# Reshaping a nanobody's interface with MutT

The starting design was a 121-residue nanobody seated against loops and a helix of the DNA mismatch repair protein MutT from Candidatus Woesearchaeota. All structures and binding outcomes here were computed by a prediction model rather than measured.

Target sequence: MKYDNPIPTVDLVIEYEDGIVIIERAGTPKGYALPGGHVDYGESTETAAIREAKEETNLDVSNLKLIGVFSDPLRDSRGHRMSIAYSAKGMGELKRGSDAKTVQVYSLDQIPKLAFDHDDILMRYKQNENH

Starting nanobody: QVQLVESGGGLVQAGDSLRLSCAASGLTSSIYVMGWFRQAPGREREFVASIDVIDGSTYGTDSVKGRFAISRDNAKNTMYLQMNSLKPEDTAVYYCAARQSSRYPPSLTYWGQGTQVTVSS

Backbone model:
């Protein structure tokens, strides 16, 4: 008998060259989002965050700080997914991953409307940084 | 202002079907997902199914897969839950919900008042 558990994911607010890295999604739902993805079986959320950053942005990330856990069952229209969100420092050459339409750096106040509940993640990040 | 009103609940026998409706008004472009939840007596509210407002893709929790189907009629601003092969354990108050994405203020989930579904053996 299997339990009906949410899928764990990570999302990242990556600080890079005086801004935040945002991707444009190629898949469903369309729109702009924070880099992120599923936590693989056998992987910590920190390891998943580092892997997803590399896969989606080509950046090496460090200084991971927990922003929070975002777990509303309706947050992701693709099914019940929870997100463990981190901020991080990105280094390297920014390049889009194969699954994204674009990747770009935005100043914090110019970030477009984000998909899912990622605007909640961004707001929490802003609150933490003002301390 | 978002308002959600459920209808279509009632008393039925195990094996019967029901279709619940959620009439929505005041939906804004910030609403990106709608769904159904249920709450049985003495239990916490649980997620049942969701639908993406933009592309119409759907998801249902494992306990209802194959029996329940969520759909939406954009022209009528109405979301449905088709419930087939009902079991006594499906007895609950069913709520529709809609979630907005917003920066200021933080995102909100809007809830209807609920409709009772009772499935007798």
């Amino acid at each position: 008998m299997k339990y009906d558990n949410p899928i764990p994911t990570v999302d990242l607010v990556i600080e890079y060259e005086d801004g935040i890295v945002i991707i444009e999604r190629a898949g469903t739902p369309k729109g702009y989002a924070l880099p992120g993805g599923h936590v693989d079986y056998g992987e910590s959320t920190e390891t998943a965050a580092i892997r997803e950053a590399k896969e989606e942005t080509n950046l090496d990330v460090s200084n991971l700080k927990l922003i929070g856990v975002f777990s509303d069952p309706l947050r992701d229209s693709r099914g019940h997914r929870m997100s463990i969100a981190y901020s991080a420092k990105g280094m390297g050459e920014l390049k889009r991953g194969s699954d994204a339409k674009t990747v770009q750096v935005y100043s914090l106040d110019q970030i477009p409307k984000l998909a899912f509940d990622h605007d909640d993640i961004l707001m929490r990040y802003k609150q933490n940084e003002n301390h | 202002q978002v308002q959600l009103v459920e209808s279509g609940g009632g008393l039925v026998q195990a094996g019967d079907s029901l279709r619940l409706s959620c009439a929505a008004s005041g939906l804004t472009s910030s609403i990106y997902v709608m769904g159904w939840f249920r709450q049985a007596p003495g239990r916490e509210r649980e997620f049942v199914a969701s639908i993406d407002v933009i592309d119409g893709s759907t998801y249902g929790t494992d306990s209802v897969k194959g029996r329940f189907a969520i759909s939406r009629d954009n022209a009528k601003n109405t979301m449905y839950l088709q419930m087939n092969s009902l079991k006594p354990e499906d007895t609950a108050v069913y709520y529709c919900a809609a979630r907005q994405s917003s920066r200021y203020p933080p995102s909100l989930t809007y809830w209807g008042q609920g409709t009772q579904v009772t499935v007798s053996s």

Numbering is sequential along each chain and follows no antibody scheme. The binder's Y32 and V33 in CDR1, D52 and Y59 in CDR2, and framework residue F37 gathered around the target loop from D72 to G79. In CDR3, R99 formed salt bridges with target D72 and D120, and R103 with target D119.

## Step 1: S50N + S102T

Binder S50 grazed target L74 and S77, and binder S102 grazed target D119 and D120. The variant showed better predicted binding and became the running best. N50 packed on target S77 and hydrogen-bonded to the target's D76 backbone, while T102 stayed peripheral. Asparagine's longer reach may have helped, but neither swap was tested alone.

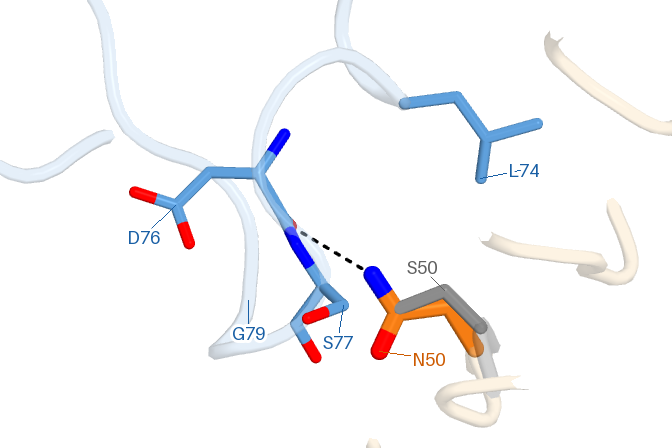
S50N beside target L74, D76 and S77, with the old side chain gray, the new one orange and target residues blue. Throughout, dashed lines are the polar contacts of just the one model drawn; some don't hold up in repeat predictions, and the text doesn't count them.

## Step 2: D52L + R103S

Binder D52 hydrogen-bonded to target S77. Binder R103 bonded to the target's I111 backbone and lay against its P112 and K113. The predicted effect on binding was strongly negative. No reliable pose emerged, so blaming the loss of either polar group is an inference.

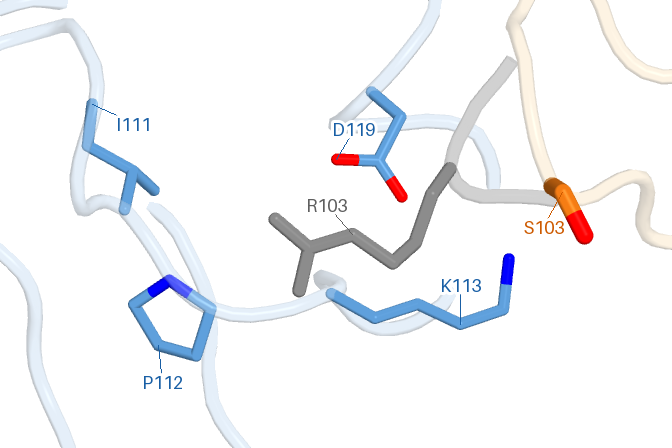
R103S near target I111, P112, K113 and D119.

## Step 3: Y32P + Y59E

Binder Y32 rested on target R75 and F116, hydrogen-bonding to the former's backbone, while binder Y59 covered target R78 and G79. Against the running best, the pair sharply lowered predicted affinity. E59 kept the same neighbours, but P32 made no lasting contact. Losing the ring and hydroxyl at 32 is a plausible cause, though E59 may have contributed.

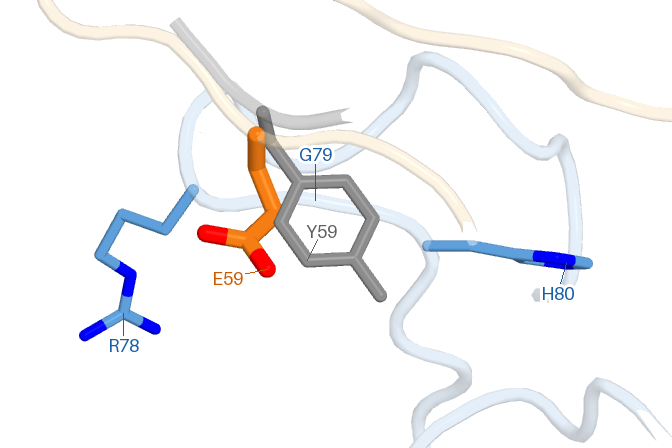
Y59E beside target R78, G79 and H80.

## Step 4: Y32F + D52I + Y59R

Binder Y32 and D52 hydrogen-bonded to target R75 and S77 respectively, and binder Y59 lay on target R78 and G79. The variant showed much poorer predicted binding and could not be placed with confidence. Neither phenylalanine nor isoleucine offers a side-chain hydrogen bond, and R59 might have repelled target R78.

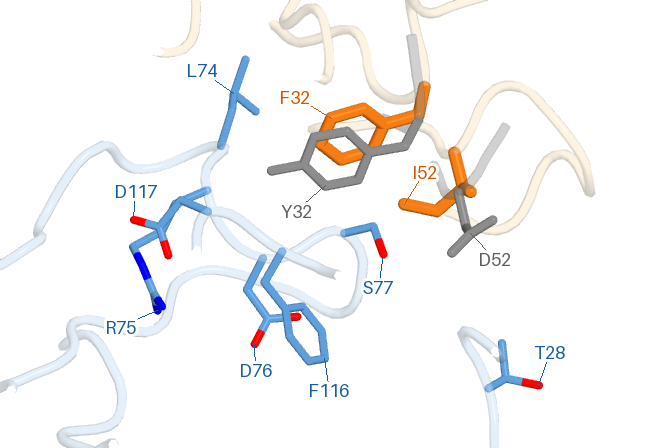
Y32F + D52I near target R75, S77 and F116.

## Step 5: A97V + P106I

In CDR3, A97 brushed target L74 and P106 brushed target D120. The computed effect on binding was strongly negative, with no dependable pose. Such faint contacts do not explain the loss, though added bulk or the missing proline may have reshaped the loop.

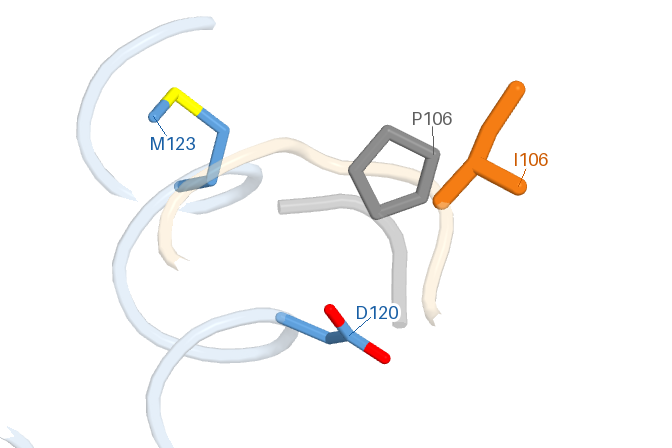
P106I near target D120 and M123.

## Step 6: V33I + D52T + P106L

Binder V33 sat against target L74 and S77, binder D52 bonded to that serine, and binder P106 skimmed target D120. Modelled affinity fell far below that of the running best. L106 packed on target D120 and M123, but I33 left target L74 and T52 lacked the hydrogen bond. Binder Y32 also stopped packing on target R75, suggesting a looser hold on that loop.

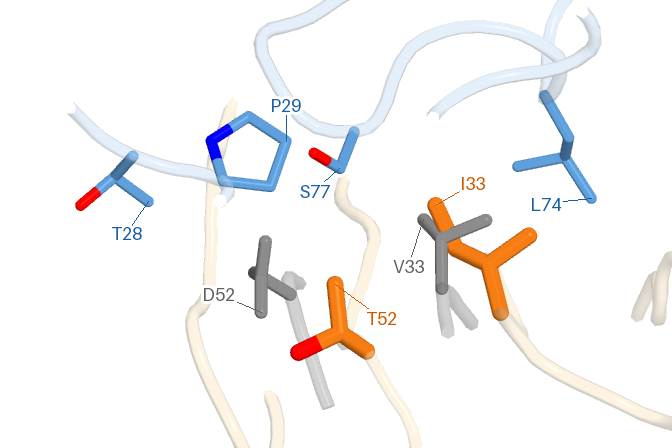
V33I + D52T near target T28, P29, L74 and S77.

## Step 7: P105V + L108K

In CDR3, P105 rested on target D119, D120 and M123, while binder L108 had no consistent target contact. The variant showed better predicted binding, and both swaps were carried forward. V105 only grazed target D120 and M123, and binder K108 found no steady partner, so the contacts leave this gain unexplained.

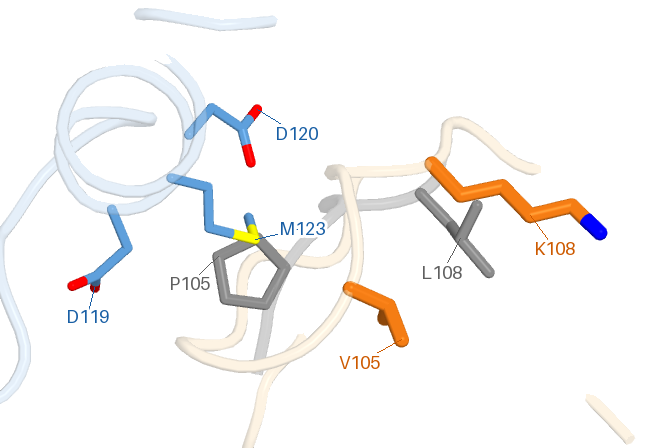
P105V + L108K with target D119, D120 and M123.

## Step 8: S57D + R99Y

S57 in CDR2 brushed target T28. Binder R99 packed on target D72 and L74 and formed salt bridges with target D72 and D120. The predicted effect on binding was negative. Y99 lay against target D72, L74 and R75, while binder D57 stayed marginal. A neutral ring probably could not replace the charge pairing, although that swap was not isolated.

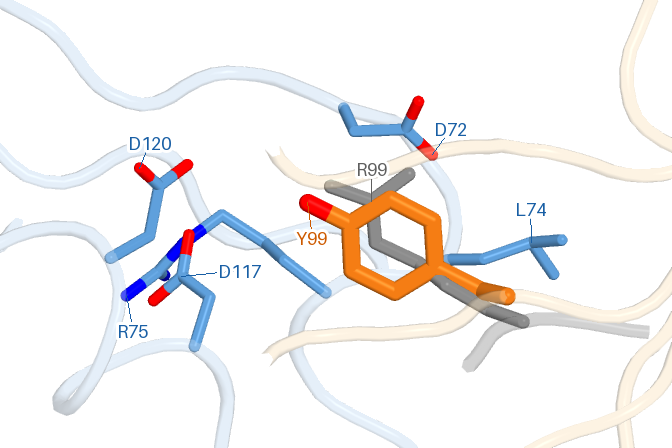
R99Y among target D72, L74, R75 and D120.

## Step 9: N50T + Y104F

Binder N50 bonded to the target's D76 backbone and packed on its S77, while Y104 in CDR3 skimmed target M123. The pair kept predicted affinity near that of the running best and was not adopted. T50 bonded to the target's S77 backbone instead, and F104 remained peripheral. Another small polar residue could apparently serve at 50.

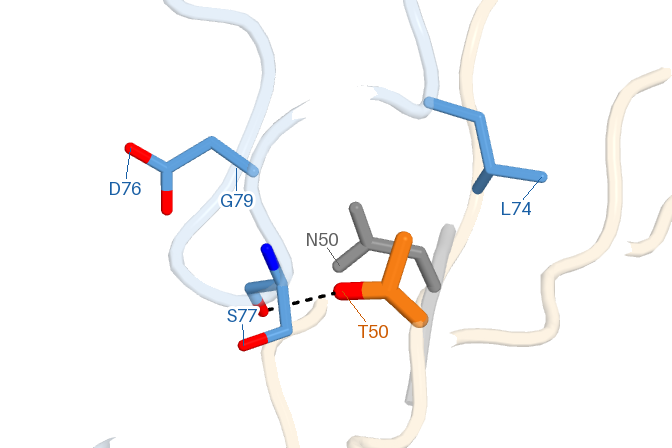
N50T beside target L74, D76 and S77.

## Step 10: Y32G + S57L

Binder Y32 engaged target R75 and F116, and binder S57 just reached target T28. The variant showed poorer predicted binding. L57 settled against that threonine, but G32 had no steady contact. The new packing probably failed to make up for the missing tyrosine.

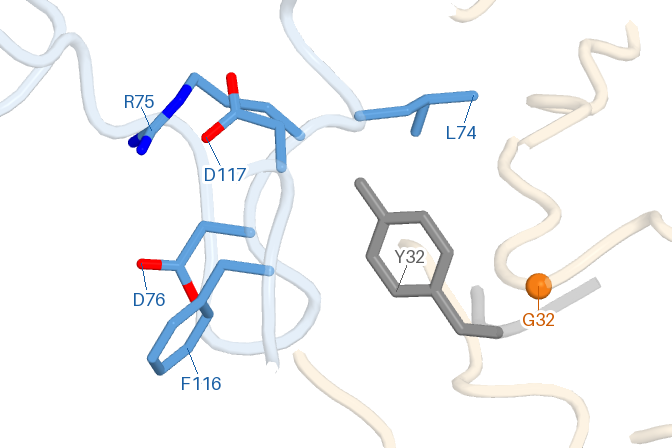
Y32G near target R75, F116 and D117.

## Step 11: A97W + R99N + T102F

Binder A97 grazed target L74, binder R99 bridged target D72 and D120, and binder T102 brushed target K113, D119 and M123. The modelled effect on binding was strongly negative, and no trustworthy pose remained. Two bulky rings and a lost charge could each have disrupted CDR3.

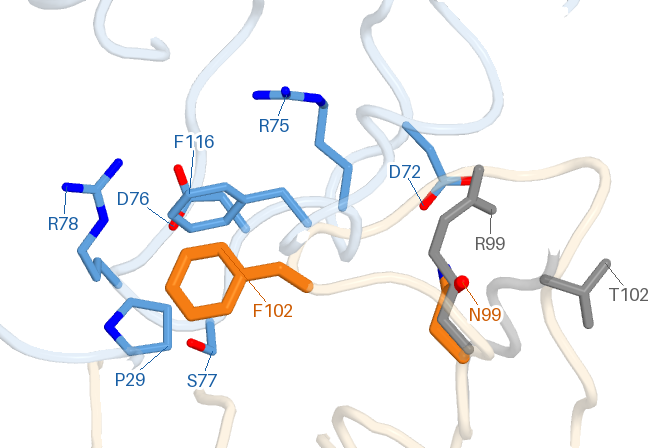
R99N + T102F, laid onto the earlier design's pose, with target D72, R75, S77 and F116.

## Step 12: V33I + A98L + V105T

Binder V33 packed on target L74 and S77. In CDR3, A98 lightly touched target L74, as V105 did target D120 and M123. Relative to the running best, the swaps greatly lowered predicted affinity. All three positions kept their neighbours, yet binder Y32 lost its hold on target R75 and F116. Extra bulk may have displaced it.

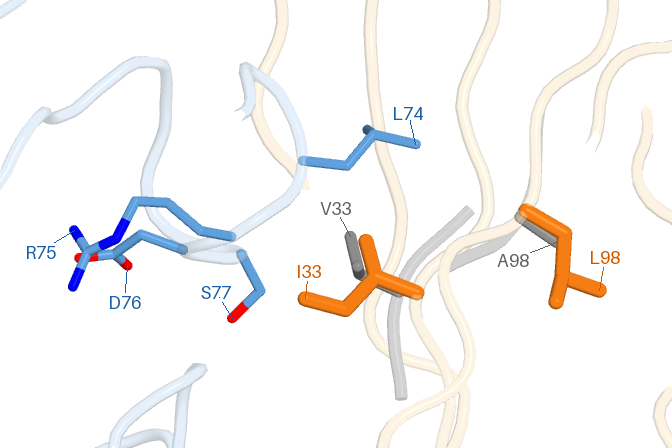
V33I + A98L beside target L74, R75 and S77.

## Step 13: S30N + G35Y + I54N

S30 in CDR1 and I54 in CDR2 had no regular target partners, and G35 in CDR1 scarcely reached target L74. The variant showed better predicted binding and became the running best.

Y35 packed on target L74 and hydrogen-bonded to its backbone, while N30 and N54 only brushed target K113 and K30 respectively. Binder V33 lost its packing, and binder D52 came to rest on target P29. Tyrosine plausibly filled space that glycine had left open, though the three swaps share the credit.

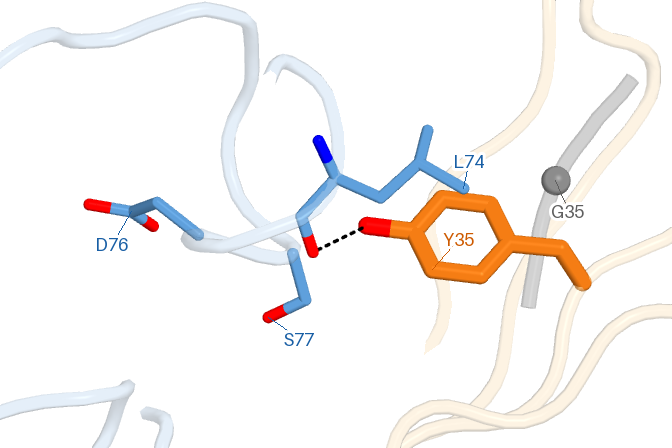
G35Y beside target L74, D76 and S77.

## Step 14: Y35G + R99K + R103W

Binder Y35 held target L74, and binder R99 paired with target D72. Binder R103 bonded to the target's I111 and P112 backbones and formed a salt bridge with its D119. The predicted effect on binding was strongly negative.

K99 kept its salt bridge, but G35 merely grazed target L74, and W103 lay on target P112 and K113 without arginine's polar bonds. The losses at 35 and 103 therefore seem the likelier causes.

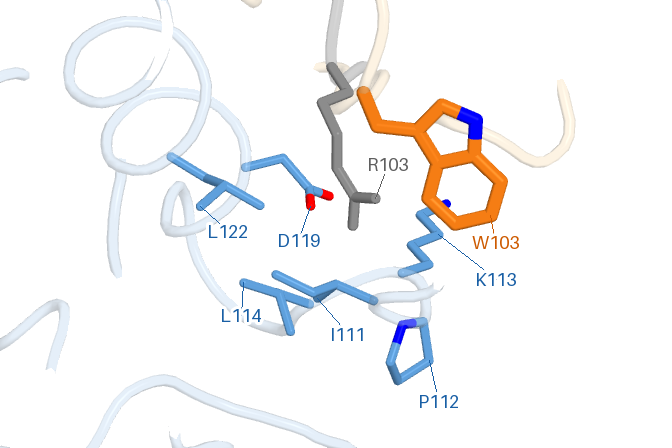
R103W among target I111, P112, K113 and D119.

## Step 15: Y35G + N50S

Binder Y35 and N50 packed on target L74 and S77 respectively, each bonding to its partner's backbone. With the running best as the baseline, these reversions lowered predicted affinity. S50 kept the hydrogen bond but not the packing, and G35 lost both. Binder V33 regained its old contacts, apparently without compensating. This supports a role for Y35, without separating it from N50.

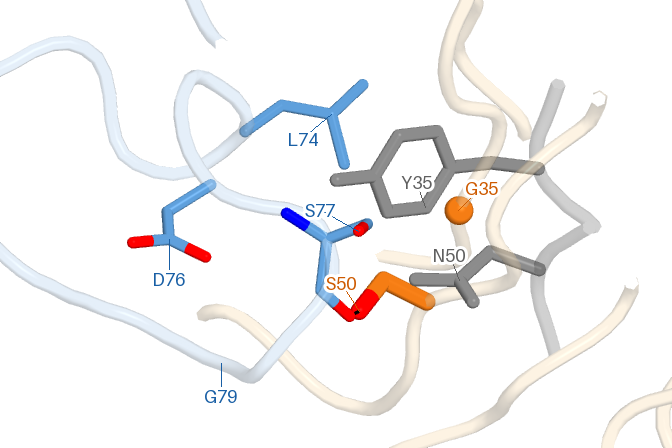
Y35G + N50S near target L74, D76 and S77.

## The overall best design

The best design came from step 13 and carried S30N + G35Y + S50N + I54N + S102T + P105V + L108K. Its predicted binding was far better than the starting design's, and its interface was modelled with confidence.

Final nanobody: QVQLVESGGGLVQAGDSLRLSCAASGLTSNIYVMYWFRQAPGREREFVANIDVNDGSTYGTDSVKGRFAISRDNAKNTMYLQMNSLKPEDTAVYYCAARQSTRYVPSKTYWGQGTQVTVSS

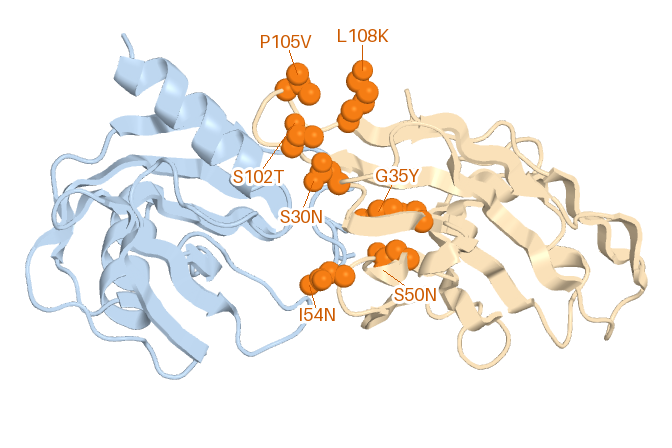
The final complex, with the target pale blue, the binder pale orange and side chains that differ from the start as orange spheres.

## What this target wants from a binder

Along the target's L74 to S77 loop, the predictions favor side chains that both pack and hydrogen-bond to the backbone: tyrosines at binder positions 32 and 35, and a small polar residue such as asparagine or threonine at 50. Binder F37 and Y59 add aromatic packing nearby. Opposite the acidic target residues D72 and D119, the predictions favor arginines at binder positions 99 and 103, with binder S107 bonding to target D120.

They disfavor variants that replace binder Y32, D52 or P106, remove either arginine, or add bulk at binder positions 33, 97 or 98. Every swap was tested alongside others, so these preferences are inferences, firmest where a pattern recurred.